The binder covers a surface of strands, loops and part of a helix, where acidic side chains lie among exposed aromatic rings. This surface belongs to the [ribosomal protein bS18]-alanine N-acetyltransferase of a Bacillota bacterium. All structures and binding effects described here are computed, not measured.

Target: MMEFEIRPLKKKDIEKVANLEAACFVKPWPLNQIAYEFKGNPCAKVFVAVDKEESILGYLDFMITFDSATIDRICVMEKYRNRGIASKLLDKMVEVCKSQKDKVEFITLEVRLSNQKAISLYEKNGWQRVVIKPKYYDDGEDAIYMIRSLI

Starting minibinder, 65 residues: PKFEPREIDGTRTDYIVQLPNLLIVVMIYKGEDEATAYVERNGKRVKLEVLKEDVLKFLDEVVAQ

Co-folded model of the target and the binder:
Amino acid sequence: MMEFEIRPLKKKDIEKVANLEAACFVKPWPLNQIAYEFKGNPCAKVFVAVDKEESILGYLDFMITFDSATIDRICVMEKYRNRGIASKLLDKMVEVCKSQKDKVEFITLEVRLSNQKAISLYEKNGWQRVVIKPKYYDDGEDAIYMIRSLI
Amino acid sequence: PKFEPREIDGTRTDYIVQLPNLLIVVMIYKGEDEATAYVERNGKRVKLEVLKEDVLKFLDEVVAQ
Repeated sequence: MMEFEIRPLKKKDIEKVANLEAACFVKPWPLNQIAYEFKGNPCAKVFVAVDKEESILGYLDFMITFDSATIDRICVMEKYRNRGIASKLLDKMVEVCKSQKDKVEFITLEVRLSNQKAISLYEKNGWQRVVIKPKYYDDGEDAIYMIRSLI
Repeated sequence: PKFEPREIDGTRTDYIVQLPNLLIVVMIYKGEDEATAYVERNGKRVKLEVLKEDVLKFLDEVVAQ
């Protein structure tokens, strides 16, 4: 049984999250972008999945803008995928959105049409496919725009 | 002050300006002529669809002073 918790990003996590970014993405966010999300971006919420040793297993960055939120970054370290970590990160985001003083009505995202695992994850967690955005990504791949209603 | 744009995988660029009683968030999606602007001033909120070139020009003026 793998134990982990979901908690807000702390200053001490920034370098670890930058390392996780490099492991997860072809174009990772640089360390100064992670630092900006931590302290400089008033709309950002950043959560990490951590084990008992404070190793970062995954993270989620989302922005709340008035009545909506958008998932801007989510990744789980490859060797810990398919263990419910991403779903728990998404659960935390929904909890945070529902706890806002001003009502957040929906959460949106874009995902590559080819990324069936991510699409399935989002659908199992209450997101619905809305529209295809043609040639959305730099390599010409389409995106699926997905929404989860919180009302 | 100079602001670095917030890049989302080359598909969306955000500009976020926080001043004491003014928040401006501009989201610019690849391939769209219009940007979405979220503006809050003294608790009053407005969401606008504006031409990309117009909002970028406006942001340059706001942050220059």

At the start, binder R6, D9 and R12 form salt bridges with the target, while the binder's strands lie against target P42, M63, T65 and F66. Each step mutates the parent, the best design so far, and its mutations are kept only if predicted binding improves.

## Step 1: position 10

Binder G10, in a loop, only grazes target D138. Does G to R at position 10 make binding worse?

No, it is predicted to be better, and this variant becomes the parent. R10 rests against target D138 and forms a salt bridge, which may help in this setting. Neighbors also adjust, with the backbones of binder E7 and I8 now hydrogen-bonding to target Q33 and W29, respectively.

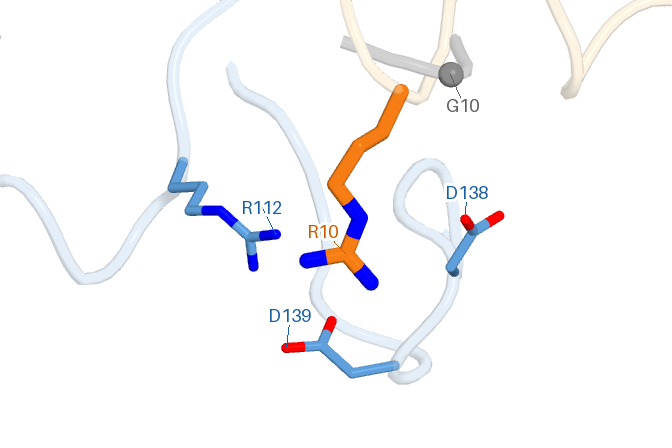
G to R at position 10, with the old residue in gray, the new in orange, and target R112, D138 and D139 in blue. The close-ups each come from a single predicted structure, whose polar contacts are dashed; some don't hold up in repeat predictions, and the text doesn't count them.

## Step 2: positions 23 and 29

On the second strand, binder L23 touches target P42 and binder Y29 touches target Y136. Which way does binding move with L to Y at position 23 and Y to R at position 29?

Sharply downward, the prediction says. No reliable bound arrangement emerges, and the blame cannot be divided between the mutations.

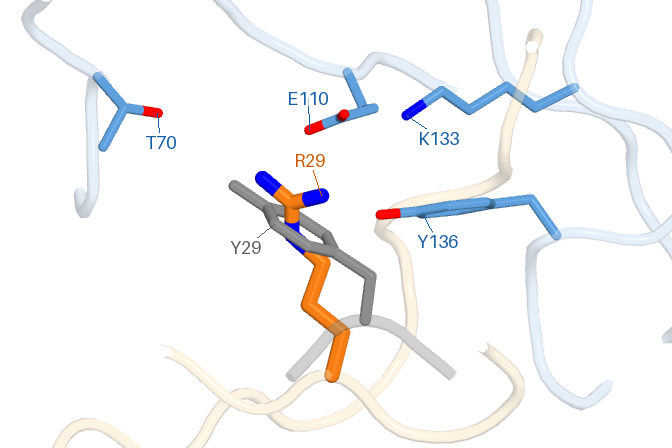
Y to R at position 29, laid onto the parent's pose, with target E110, K133 and Y136.

## Step 3: positions 6 and 29

Binder R6, in a loop, touches target Y36 and forms salt bridges with E37 and D72, while binder Y29 meets target Y136. Do R to K at position 6 and Y to I at position 29 tighten or loosen binding?

Predicted binding is much looser. Both aromatic contacts survive, but K6 makes neither salt bridge. Lysine may be unable to span two acids as arginine's broad tip does, though this step does not isolate it.

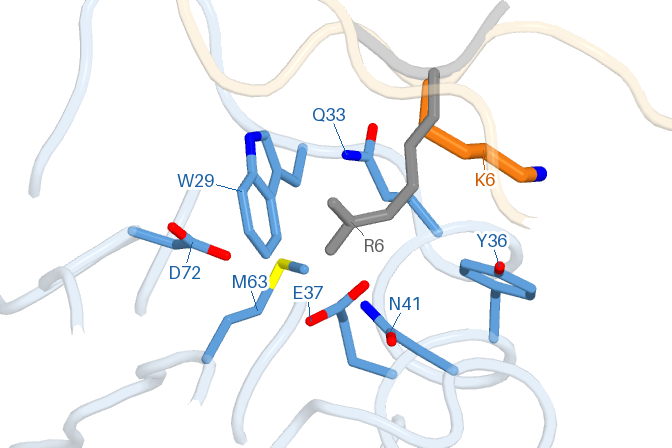
R to K at position 6, with target Y36, E37 and D72.

## Step 4: position 40

Binder E40, on the third strand, lies against target F66. Is E to K at position 40 likely to be harmful?

Yes, severe harm is predicted, and the binder's placement becomes uncertain. The ring contact alone does not explain why reversing the charge costs so much.

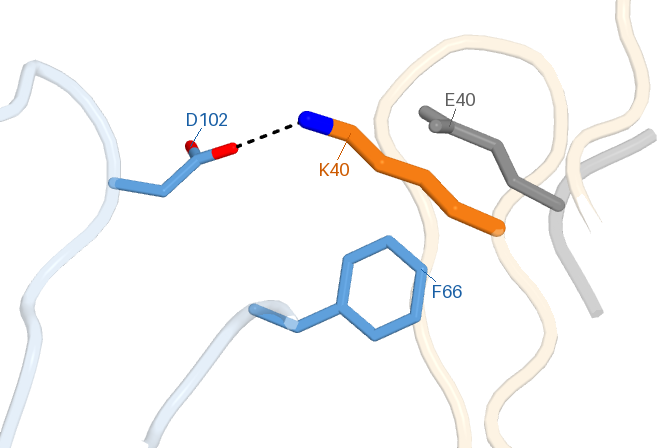
E to K at position 40, with target F66 and D102.

## Step 5: position 11

Binder T11, in a loop, leans on target Y136 and Y137. Does T to V at position 11 give a worse binder than the parent?

Yes, far worse by prediction, with no dependable pose. Valine is about threonine's size, so perhaps this spot tolerates a branched, wholly nonpolar side chain poorly.

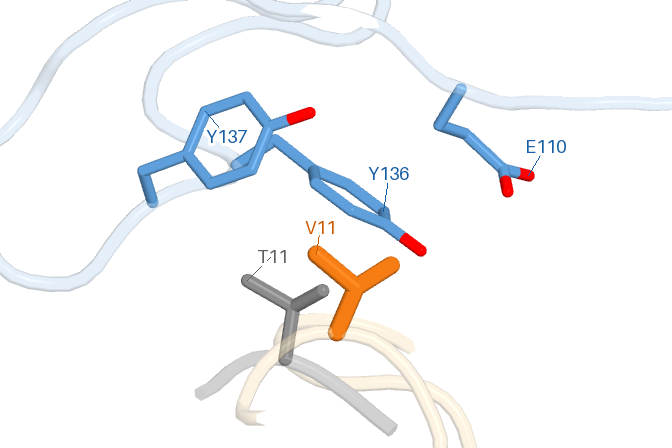
T to V at position 11, laid onto the parent's pose, with target Y136 and Y137.

## Step 6: position 6

Binder R6 touches target Y36 and pairs with E37 and D72. If the parent acquires R to F at position 6, where does binding go?

Steeply down, as modelled. The binder shifts, putting F6 against target R81, A86 and L121. An uncharged ring cannot form salt bridges, so the loop probably loses its anchor.

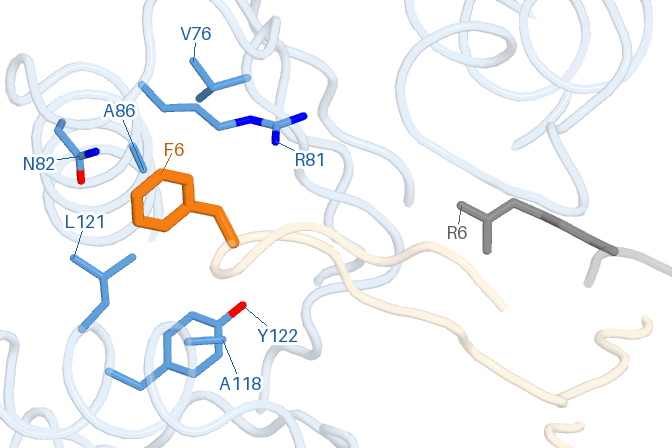
R to F at position 6, with the parent laid onto the new pose beside target R81, A86 and L121.

## Step 7: position 16

Binder I16, on the first strand, contacts target P42. Is binding tighter or looser with I to L at position 16?

It is expected to be far looser, and no convincing complex appears. The two residues differ only in branching, which suggests that shape matters here, or that the strand benefits from isoleucine's preference for sheets.

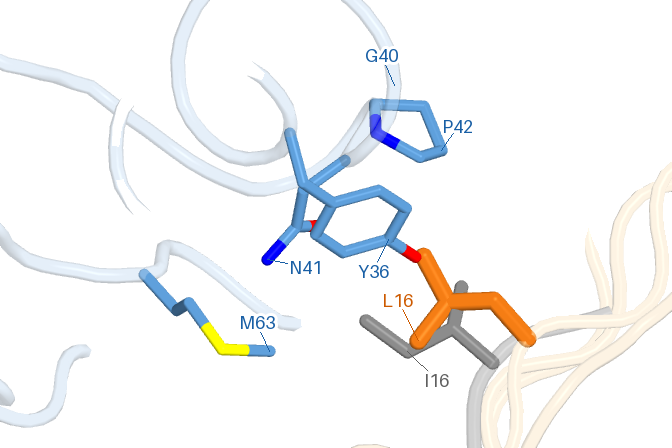
I to L at position 16, with target Y36, P42 and M63.

## Step 8: position 23

Binder L23 sits against target P42. Is L to W at position 23 likely to hurt?

Yes, the predicted loss is large. W23 reaches target P42, C43 and F66, but binder V25 leaves target T65 and binder E40 leaves target F66. The bulky ring may gain its contacts at its neighbors' expense.

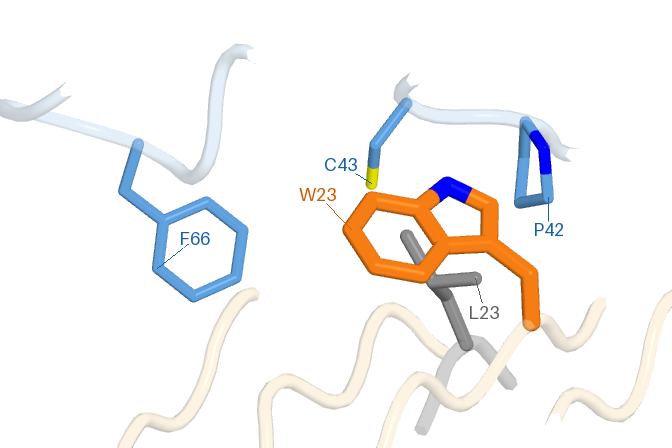
L to W at position 23, with target P42, C43 and F66.

## Step 9: position 45

Binder R45, on the fourth strand, touches target F66 and forms a salt bridge with D102. Does R to N at position 45 worsen binding?

Yes, greatly, in the prediction. N45 keeps target F66 but loses D102, and binder L23, V25 and E40 also lose contacts. A long, positive side chain probably helps hold this edge of the sheet down.

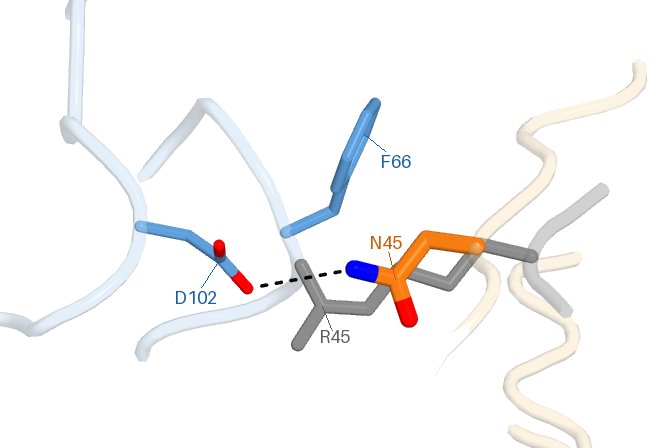
R to N at position 45, with target F66 and D102.

## Step 10: positions 30 and 38

Binder K30, in a loop, pairs with target D138, and binder Y38, on the third strand, covers target T65 and F66. Which way does binding move with K to H at position 30 and Y to I at position 38?

It is predicted to fall a long way, leaving no trustworthy pose. Losing either the charge or the broad ring could be responsible.

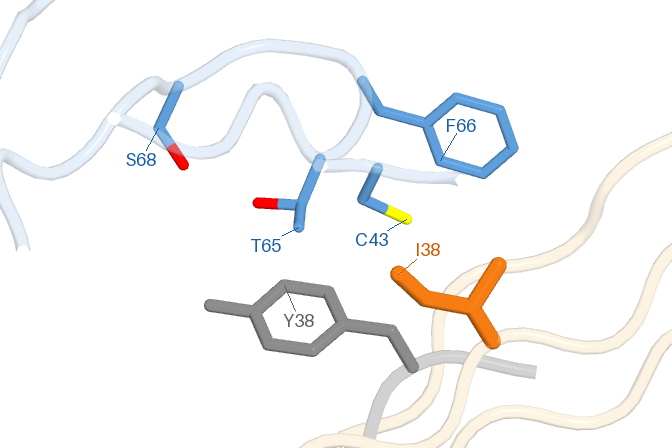
Y to I at position 38, with target T65 and F66.

## Step 11: position 11

Binder T11 rests on target Y136 and Y137. Does T to G at position 11 give a tighter or looser hold than the parent's?

Tighter, as computed, and the mutation is carried forward. G11 makes a backbone-to-backbone hydrogen bond with target Y136, and binder D9 now touches and hydrogen-bonds to that tyrosine. Given valine's result, removing the side chain probably lets the loop bend and approach more closely.

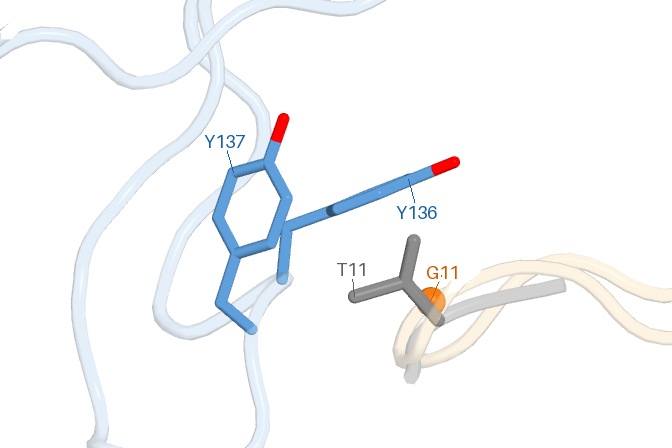
T to G at position 11, with target Y136 and Y137.

## Step 12: positions 10 and 33

Binder R10 now touches target K27, Y137 and D138, keeping its salt bridge but lying near the positive charges of target K27 and R112. Binder D33, in a loop, has no steady target contact. Are R to G at position 10 and D to E at position 33 likely to be harmful?

No, a benefit is predicted, and both enter the parent. G10 only brushes target Y136 and D138, and binder E33 still has no steady partner. Binder I8 gains packing against target W29 and a backbone hydrogen bond to R73. With G11 present, relief from repulsion may outweigh the salt bridge gained in step 1, but neither mutation can be credited alone.

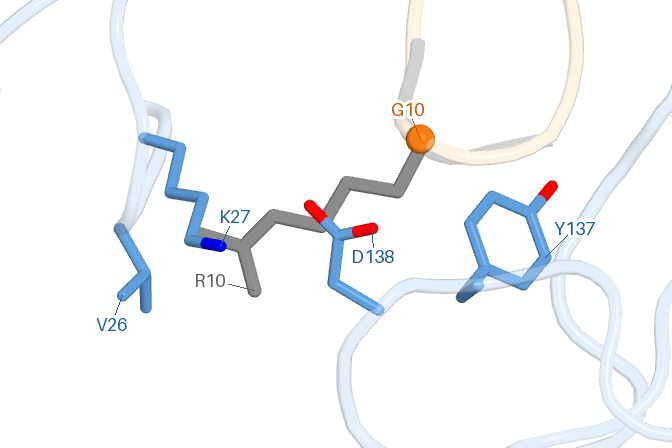
R to G at position 10, with target K27, Y137 and D138.

## Step 13: positions 9 and 46

Binder D9, in the loop, touches target Y136 and Y137, hydrogen-bonds to Y136 and sits near the like-charged target E110. Binder V46, on the fourth strand, skims target F66. Do D to W at position 9 and V to I at position 46 make binding worse?

Yes, much worse, as modelled. W9 touches target D72, R73 and both tyrosines, but the hydrogen bond is gone, as is that from binder I8 to target R73. Crowding of the loop is plausible, though the second mutation may contribute.

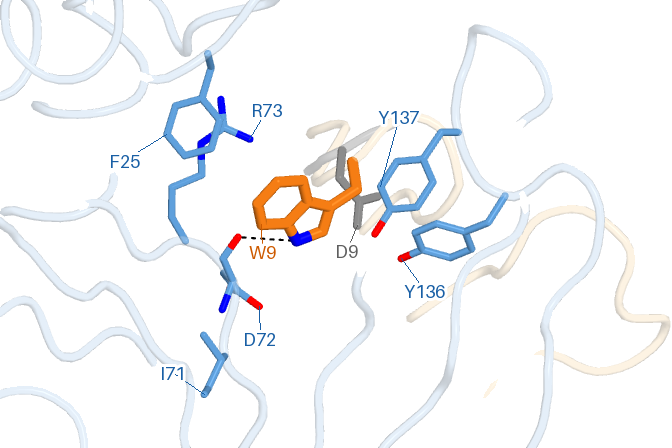
D to W at position 9, with target D72, R73, Y136 and Y137.

## Step 14: position 12

Binder R12, on the first strand, forms a salt bridge with target D72. Where does binding go with R to E at position 12?

Far downward, by prediction, and the binder finds no clear placement. Glutamate probably turns attraction to that acid into repulsion.

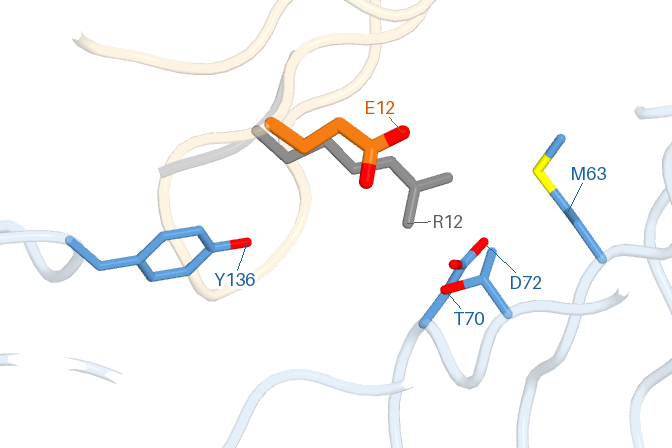
R to E at position 12, laid onto the parent's pose, with target T70 and D72.

## Step 15: position 6

Binder R6 now lies against target Y36 and M63 while bridging E37 and D72. Does R to K at position 6, on its own, tighten or loosen binding?

It loosens predicted binding greatly, and the pose is unresolved. Together with steps 3 and 6, this suggests that arginine's reach and hydrogen bonding matter beyond its charge.

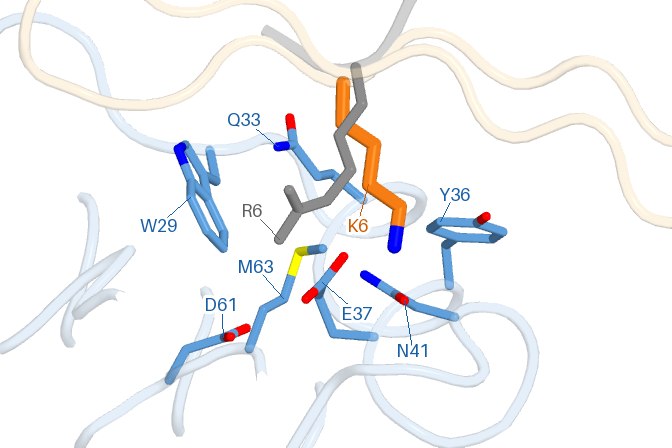
R to K at position 6, laid onto the parent's pose, with target Y36, E37 and M63.

## Step 16: position 12

Binder R12 pairs with target D72. Is R to H at position 12 likely to do harm?

Yes, a large loss is predicted. H12 scarcely reaches target T70, D72 and Y136, and binder D9 loses its hold on Y136. Histidine is probably too short and too seldom charged to sustain the salt bridge.

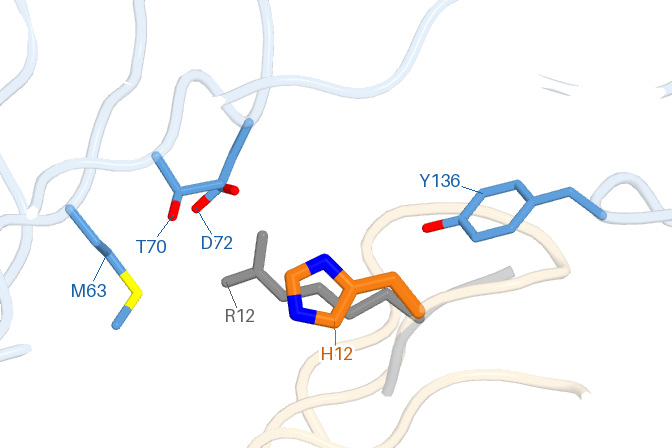
R to H at position 12, with target T70, D72 and Y136.

## What does this target want from a binder?

The best design comes from step 12 and is predicted to bind far better than the start, with a confidently modelled interface. Its net mutations are T to G at position 11 and D to E at position 33, since position 10 returns to glycine.

Final design: PKFEPREIDGGRTDYIVQLPNLLIVVMIYKGEEEATAYVERNGKRVKLEVLKEDVLKFLDEVVAQ

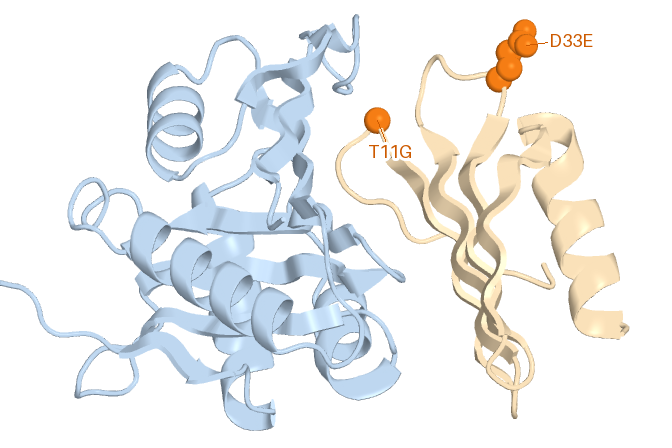
The final complex, with the target pale blue, the binder pale orange and side chains that differ from the start as orange spheres.

The predictions favor arginine at binder positions 6, 12 and 45, facing the target acids E37, D72 and D102. They also favor a compact loop, with glycine at position 11 and binder D9 beside target Y136, and the backbone of binder I8 bonded to target W29 and R73. Across the sheet, they favor keeping binder I16 against target P42 and M63, binder L23 by target C43, and binder E40 against target F66. Binder Y38 shares that ring, though it is never tested alone.

They disfavor lysine or phenylalanine at position 6, glutamate or histidine at 12, asparagine at 45, tryptophan at 23 and charge reversal at 40. Even conservative swaps, such as valine for threonine at 11 or leucine for isoleucine at 16, carry a large predicted cost.